The target is a bacterial N-acetyltransferase.

Target sequence: MMIDFAFAPASAADFDALLALRLRALRVSLEALGRYDPVRARQRFADHFQPEYCRHIVVNGQRVGCVSLKPVEDGLLIDQFYLQPAWHGRGLGSQVLLALLAEADEQGLPVQVEVLKGSRANGFYQRQGFVLQADGQYDNYYQRPACVAA

Starting minibinder sequence: SDEDEAIIERLLAELREILAGIRELHRRGDFGPAMERLLDAFRRTFARYIDQVNGGEPDPFSSGDMMDVIDMFL

All structures, and all verdicts on whether a substitution helps, harms or preserves binding, come from computation rather than measurement.

The first variant puts arginine in place of the binder's Leu39, which rests against target Tyr138 from helix 2, and lysine in place of Val69, which meets target Leu26 from helix 3. It is expected to be a much weaker binder than the starting design, which remains the reference. No reliable bound arrangement emerges. Burying charges at hydrophobic contacts is a plausible cause, though neither substitution can be singled out.

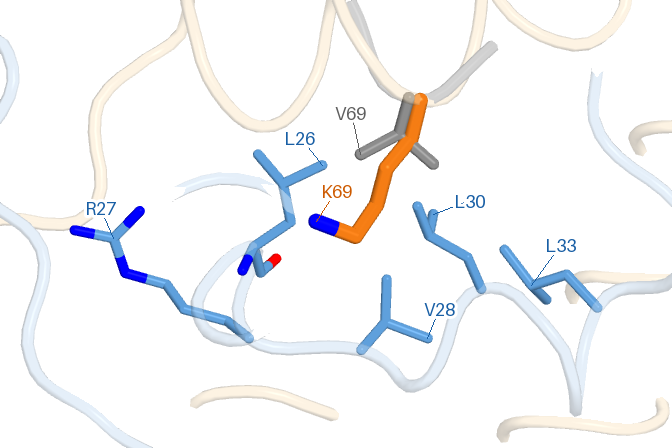
Lysine (orange) in place of Val69 (gray), overlaid on the starting pose, with target Leu26, Val28, Leu30 and Leu33 in blue. Only one of the repeated predictions is pictured each time, with dashes for its possible hydrogen bonds; the text goes by what most predictions agree on, which may be fewer bonds.

In helix 3, arginine goes in place of Ser63, which hydrogen-bonds to target Asp139, and tryptophan in place of Asp68, which forms salt bridges with target Arg22 and Arg44. A weaker binder is expected. Tryptophan reaches the target's Leu19, Leu23 and Leu26, but arginine finds no lasting partner. The lost polar interactions probably outweigh the added hydrophobic contact.

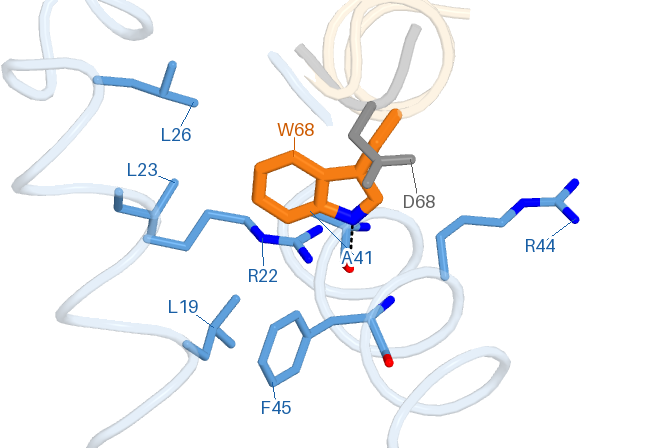
Tryptophan in place of Asp68, with target Leu19, Arg22, Leu23, Leu26 and Arg44.

Glutamates go in place of Gly55, in the binder's loop, and Gly64, in helix 3, which only graze target Gly89 and Asp139 respectively. This variant is expected to be a stronger binder and becomes the reference. Glu55 remains peripheral, while Glu64 lies against target His48 and hydrogen-bonds to it. Binder Tyr49 also gains a bond to the backbone of target Ser29. Reaching His48 may explain the gain, but neither glutamate is tested alone.

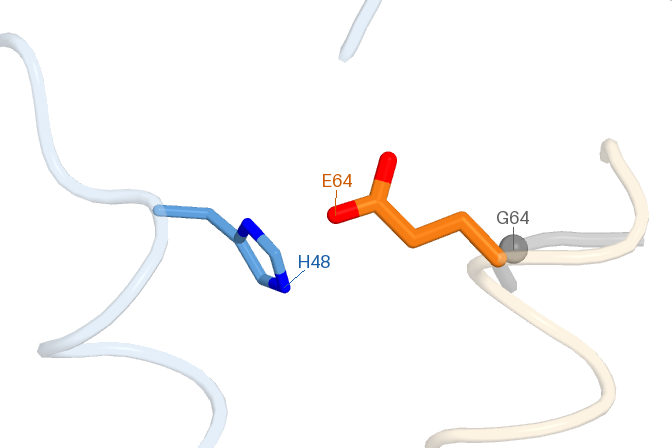
Glutamate in place of Gly64, with target His48.

The next variant has glutamate in place of Asp71, a helix 3 residue that forms a salt bridge and a backbone hydrogen bond with target Arg40 and leans on target Arg44. Predicted binding is about the same, and the reference stands. Glutamate keeps the backbone bond and the Arg44 contact without the salt bridge, suggesting that this particular ion pair is dispensable.

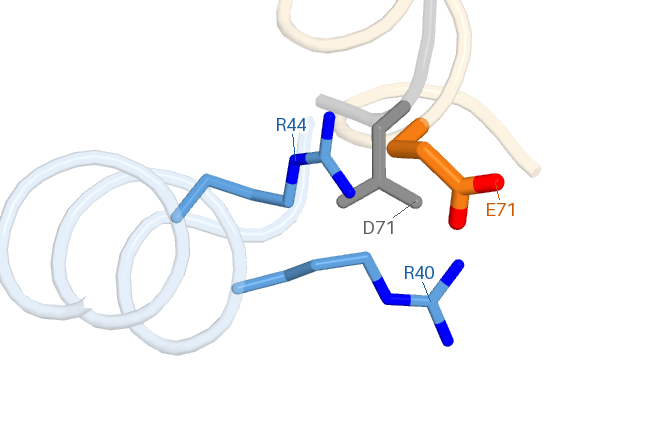
Glutamate in place of Asp71, with target Arg40 and Arg44.

Aspartate is tried in place of Glu57, a loop residue that hydrogen-bonds to the target backbone at Arg90 and Gly93. The variant is expected to be a comparable binder and is not kept. The shorter side chain bonds instead to target Ser94 and the backbone of Gly91, so this glycine-rich stretch seems able to hold a carboxylate in more than one way.

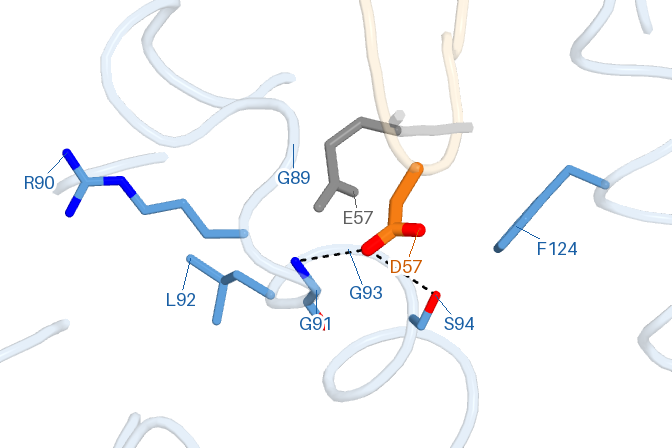
Aspartate in place of Glu57, with target Gly89 through Ser94 and Phe124.

Isoleucine in place of that same Glu57 is paired with phenylalanine in place of Asp51, which touches target Ser119 and hydrogen-bonds with target Arg120 from helix 2. Together they are expected to make a weaker binder. Phenylalanine lies against Arg120 and isoleucine only brushes it. Neither side chain can hydrogen-bond, which likely matters, although their shares of the loss are unknown.

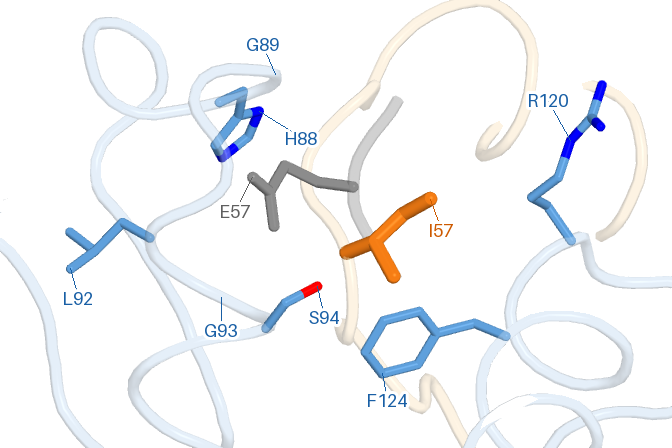
Isoleucine in place of Glu57, with target Gly89, Gly93, Ser94 and Arg120.

Another variant combines arginine in place of Ser63, the partner of target Tyr138 and Asp139, with glycine in place of Asp71, the partner of target Arg40 and Arg44. The expectation is a weaker binder. Arginine retains the Tyr138 contact and the backbone bond to Asp139 but lacks serine's side-chain bond, and glycine scarcely reaches either target arginine. Either loss could contribute, as could glycine's tendency to loosen a helix.

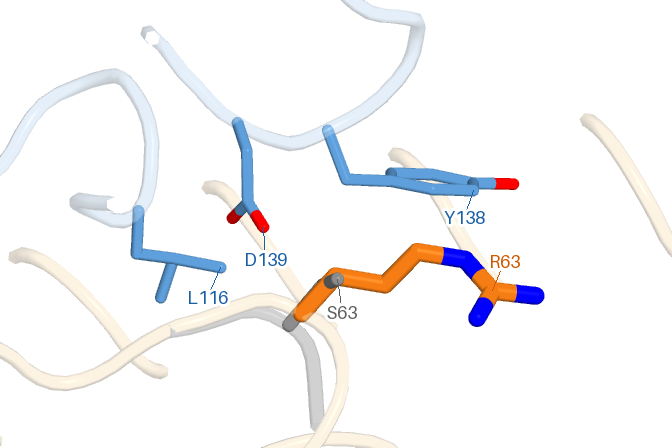
Arginine in place of Ser63, with target Leu116, Tyr138 and Asp139.

Threonine in place of Asp51 alone alters the helix 2 contact with target Ser119 and Arg120. This variant is expected to be a weaker binder. Threonine still bonds to the Arg120 backbone, but the Ser119 contact and the bond from the binder's own backbone disappear. Aspartate's shape, and perhaps its charge beside an arginine, appear to suit this site better.

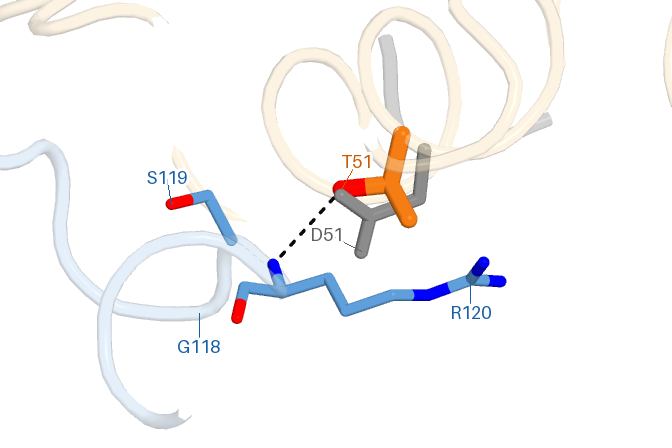
Threonine in place of Asp51, with target Gly118, Ser119 and Arg120.

At the end of helix 3, glutamate goes in place of Phe73, whose ring lies among target Leu30 and Leu33 through Tyr36. The result is expected to be a weaker binder. Glutamate bonds to the backbone of target Arg35 but loses touch with Leu30, Gly34 and Tyr36. A charged group is probably a poor exchange for a ring on this largely hydrophobic patch.

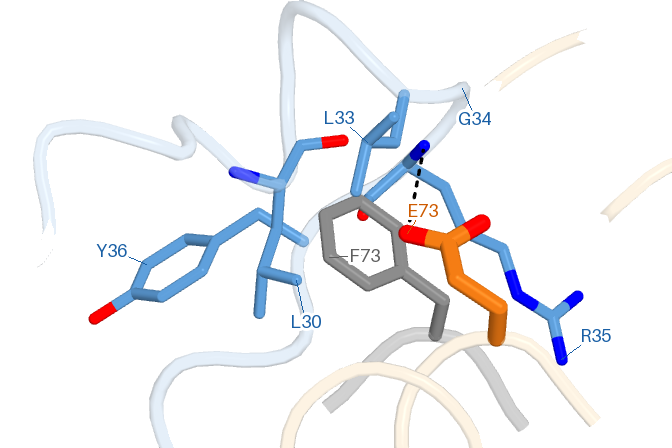
Glutamate in place of Phe73, with target Leu30 and Leu33 through Tyr36.

Also in helix 3, phenylalanine goes in place of Met67, which makes only glancing contact with target Arg44. A stronger binder is expected, and this variant becomes the reference. The ring settles against target Tyr138, and that aromatic contact plausibly outweighs the packing lost elsewhere, including that of binder Met66 against target Leu116.

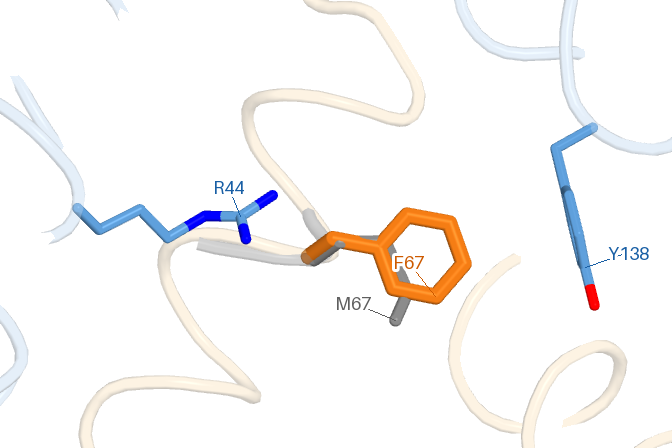
Phenylalanine in place of Met67, with target Arg44 and Tyr138.

Next come tyrosine in place of Phe46, which meets target Leu116 from helix 2, and arginine in place of Met72, which nestles among target Leu23, Leu30, Tyr36 and Ala41 from helix 3. The pair is expected to give a weaker binder. Tyrosine keeps Leu116 and adds target Val28, while arginine loses Leu23. Charge in a hydrophobic pocket is a likely cost, but the tyrosine may share the blame.

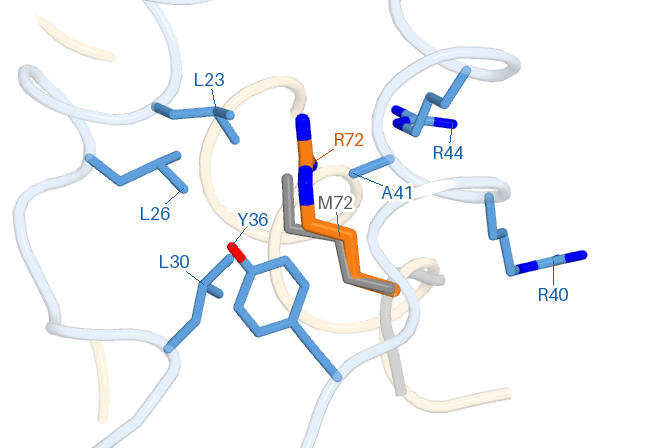
Arginine in place of Met72, with target Leu23, Leu30, Tyr36 and Ala41.

Asparagine goes in place of Arg43, a helix 2 residue that spans target Leu116, Lys117 and Tyr138 and bonds to the Lys117 backbone. This is expected to be a weaker binder than the reference. Of those contacts only Tyr138 survives, presumably because asparagine is too short to reach the rest.

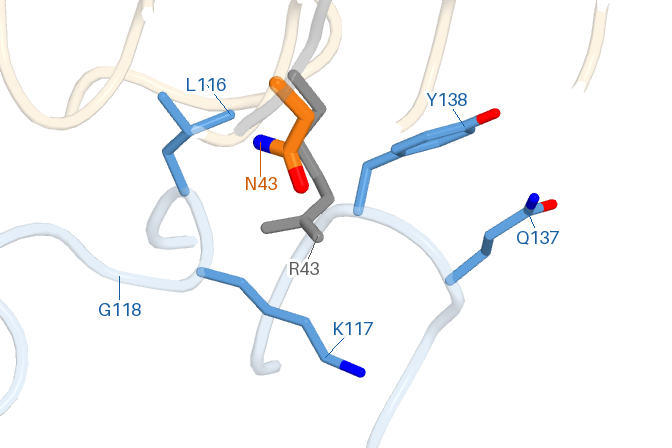
Asparagine in place of Arg43, with target Leu116, Lys117 and Tyr138.

In the loop, valine goes in place of Pro60, which sits against target Phe81 and Tyr125. Expected binding is essentially unchanged, so proline stays. Valine keeps both neighbours, adds target Val113 and forms a backbone hydrogen bond with Phe81. These gains may be offset by the loss of proline's rigidity or of contacts with target Leu30 and Leu33 elsewhere.

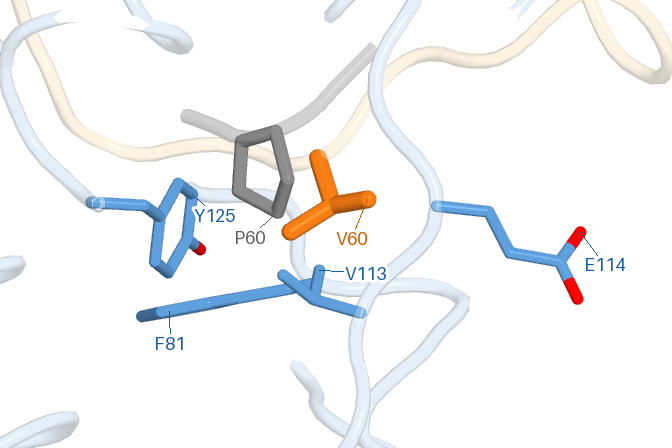
Valine in place of Pro60, with target Phe81, Val113 and Tyr125.

Tyrosine is tried in place of Asp65, which forms a salt bridge from helix 3 to target Arg22. The variant is expected to be a similar binder and is not carried forward. The ring lies against target Arg22, Leu26 and Tyr82, apparently trading the ion pair for packing of roughly equal worth.

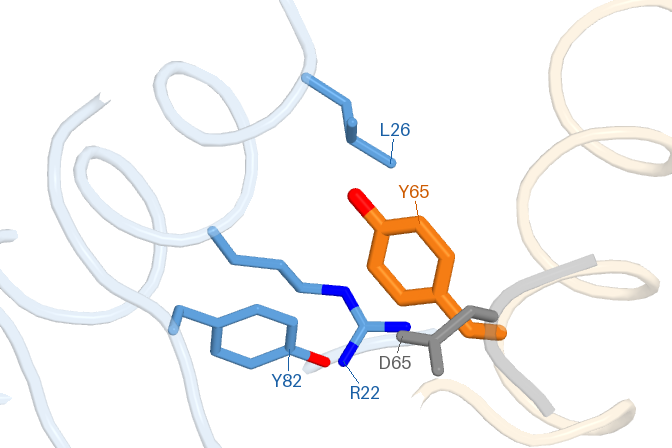
Tyrosine in place of Asp65, with target Arg22, Leu26 and Tyr82.

Asparagine goes in place of Ser63, which touches target Tyr138 and bonds to target Asp139 through both backbone and side chain. A much weaker binder is expected. Asparagine still touches Asp139, but the hydrogen bonds and the Tyr138 contact are gone. As with arginine, a larger residue seems unable to reproduce the small hydroxyl's fit, though the contacts do not explain why this loss is so much greater.

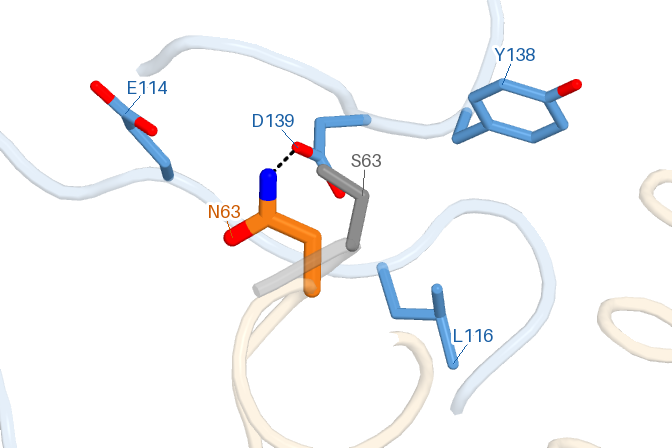
Asparagine in place of Ser63, with target Glu114, Leu116, Tyr138 and Asp139.

Isoleucine goes in place of Asp59, a loop residue that only skims target Phe81, Leu83, His88 and Ala121. This variant is expected to be a stronger binder and takes over as the reference. Isoleucine fits against Leu83 and His88, and the binder's Val53 and Glu55 now engage His88 too. A nonpolar side chain probably suits these surroundings better than an unpaired charge.

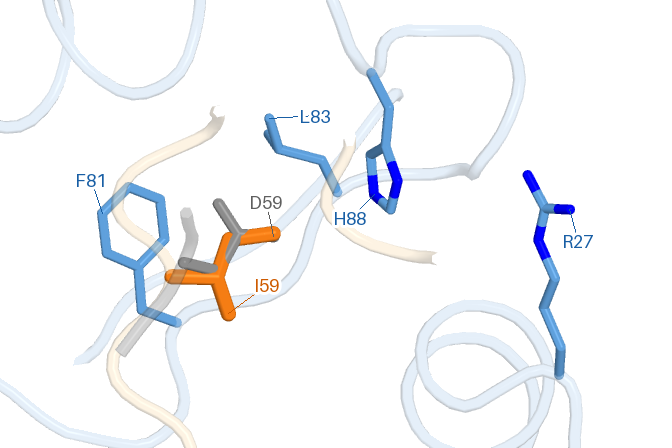
Isoleucine in place of Asp59, with target Phe81, Leu83 and His88.

Methionine in place of Phe73, which covers target Leu33 through Tyr36, comes with isoleucine in place of the terminal Leu74, which hardly reaches target Arg40. An equivalent binder is expected, leaving the reference unchanged. Methionine holds on to Leu33, Arg35 and Tyr36, while isoleucine makes no persistent contact. Set beside the glutamate result, this suggests that hydrophobicity matters more than aromaticity at position 73.

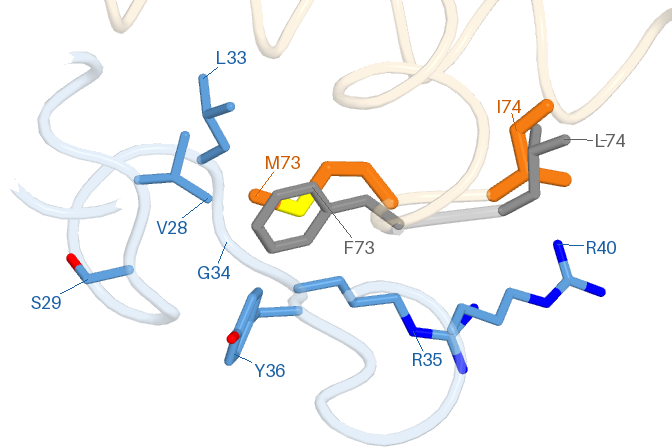
Methionine in place of Phe73 and isoleucine in place of Leu74, with target Leu33 through Tyr36 and Arg40.

The best design overall carries glutamates in place of Gly55 and Gly64, isoleucine in place of Asp59 and phenylalanine in place of Met67. It is expected to be a much stronger binder than the starting design, and its interface is predicted with confidence.

Final sequence: SDEDEAIIERLLAELREILAGIRELHRRGDFGPAMERLLDAFRRTFARYIDQVNEGEPIPFSSEDMFDVIDMFL

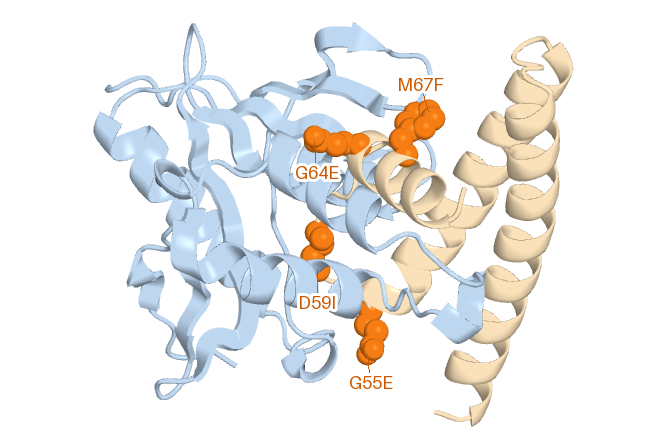
The final complex, with the target in pale blue, the binder in pale orange and the substituted side chains as orange spheres.

Against this target, the predictions favor keeping the established anchors and building out from positions that make little contact. The binder's main polar anchors are a small hydroxyl at Ser63 for target Asp139, a long basic side chain at Arg43 for the backbone of target Lys117, and a short carboxylate at Asp51 for target Ser119 and Arg120. Either acidic residue serves at binder position 57, facing target Gly89 through Ser94. Glutamate at 64, reaching target His48, is favored in combination with glutamate at 55.

Hydrophobic side chains are preferred at binder position 59 for target Leu83 and His88, at 67, where a ring meets target Tyr138, and at 73 for target Leu33 and Tyr36. Binder positions 60, 65 and 71 tolerate valine, tyrosine and glutamate respectively, without predicted gain. The predictions argue against enlarging Ser63, shortening Arg43, replacing Asp51 or putting an acid at 73. On the less certain evidence of paired substitutions, they also favor keeping positive charge out of the binder's nonpolar positions 39, 69 and 72.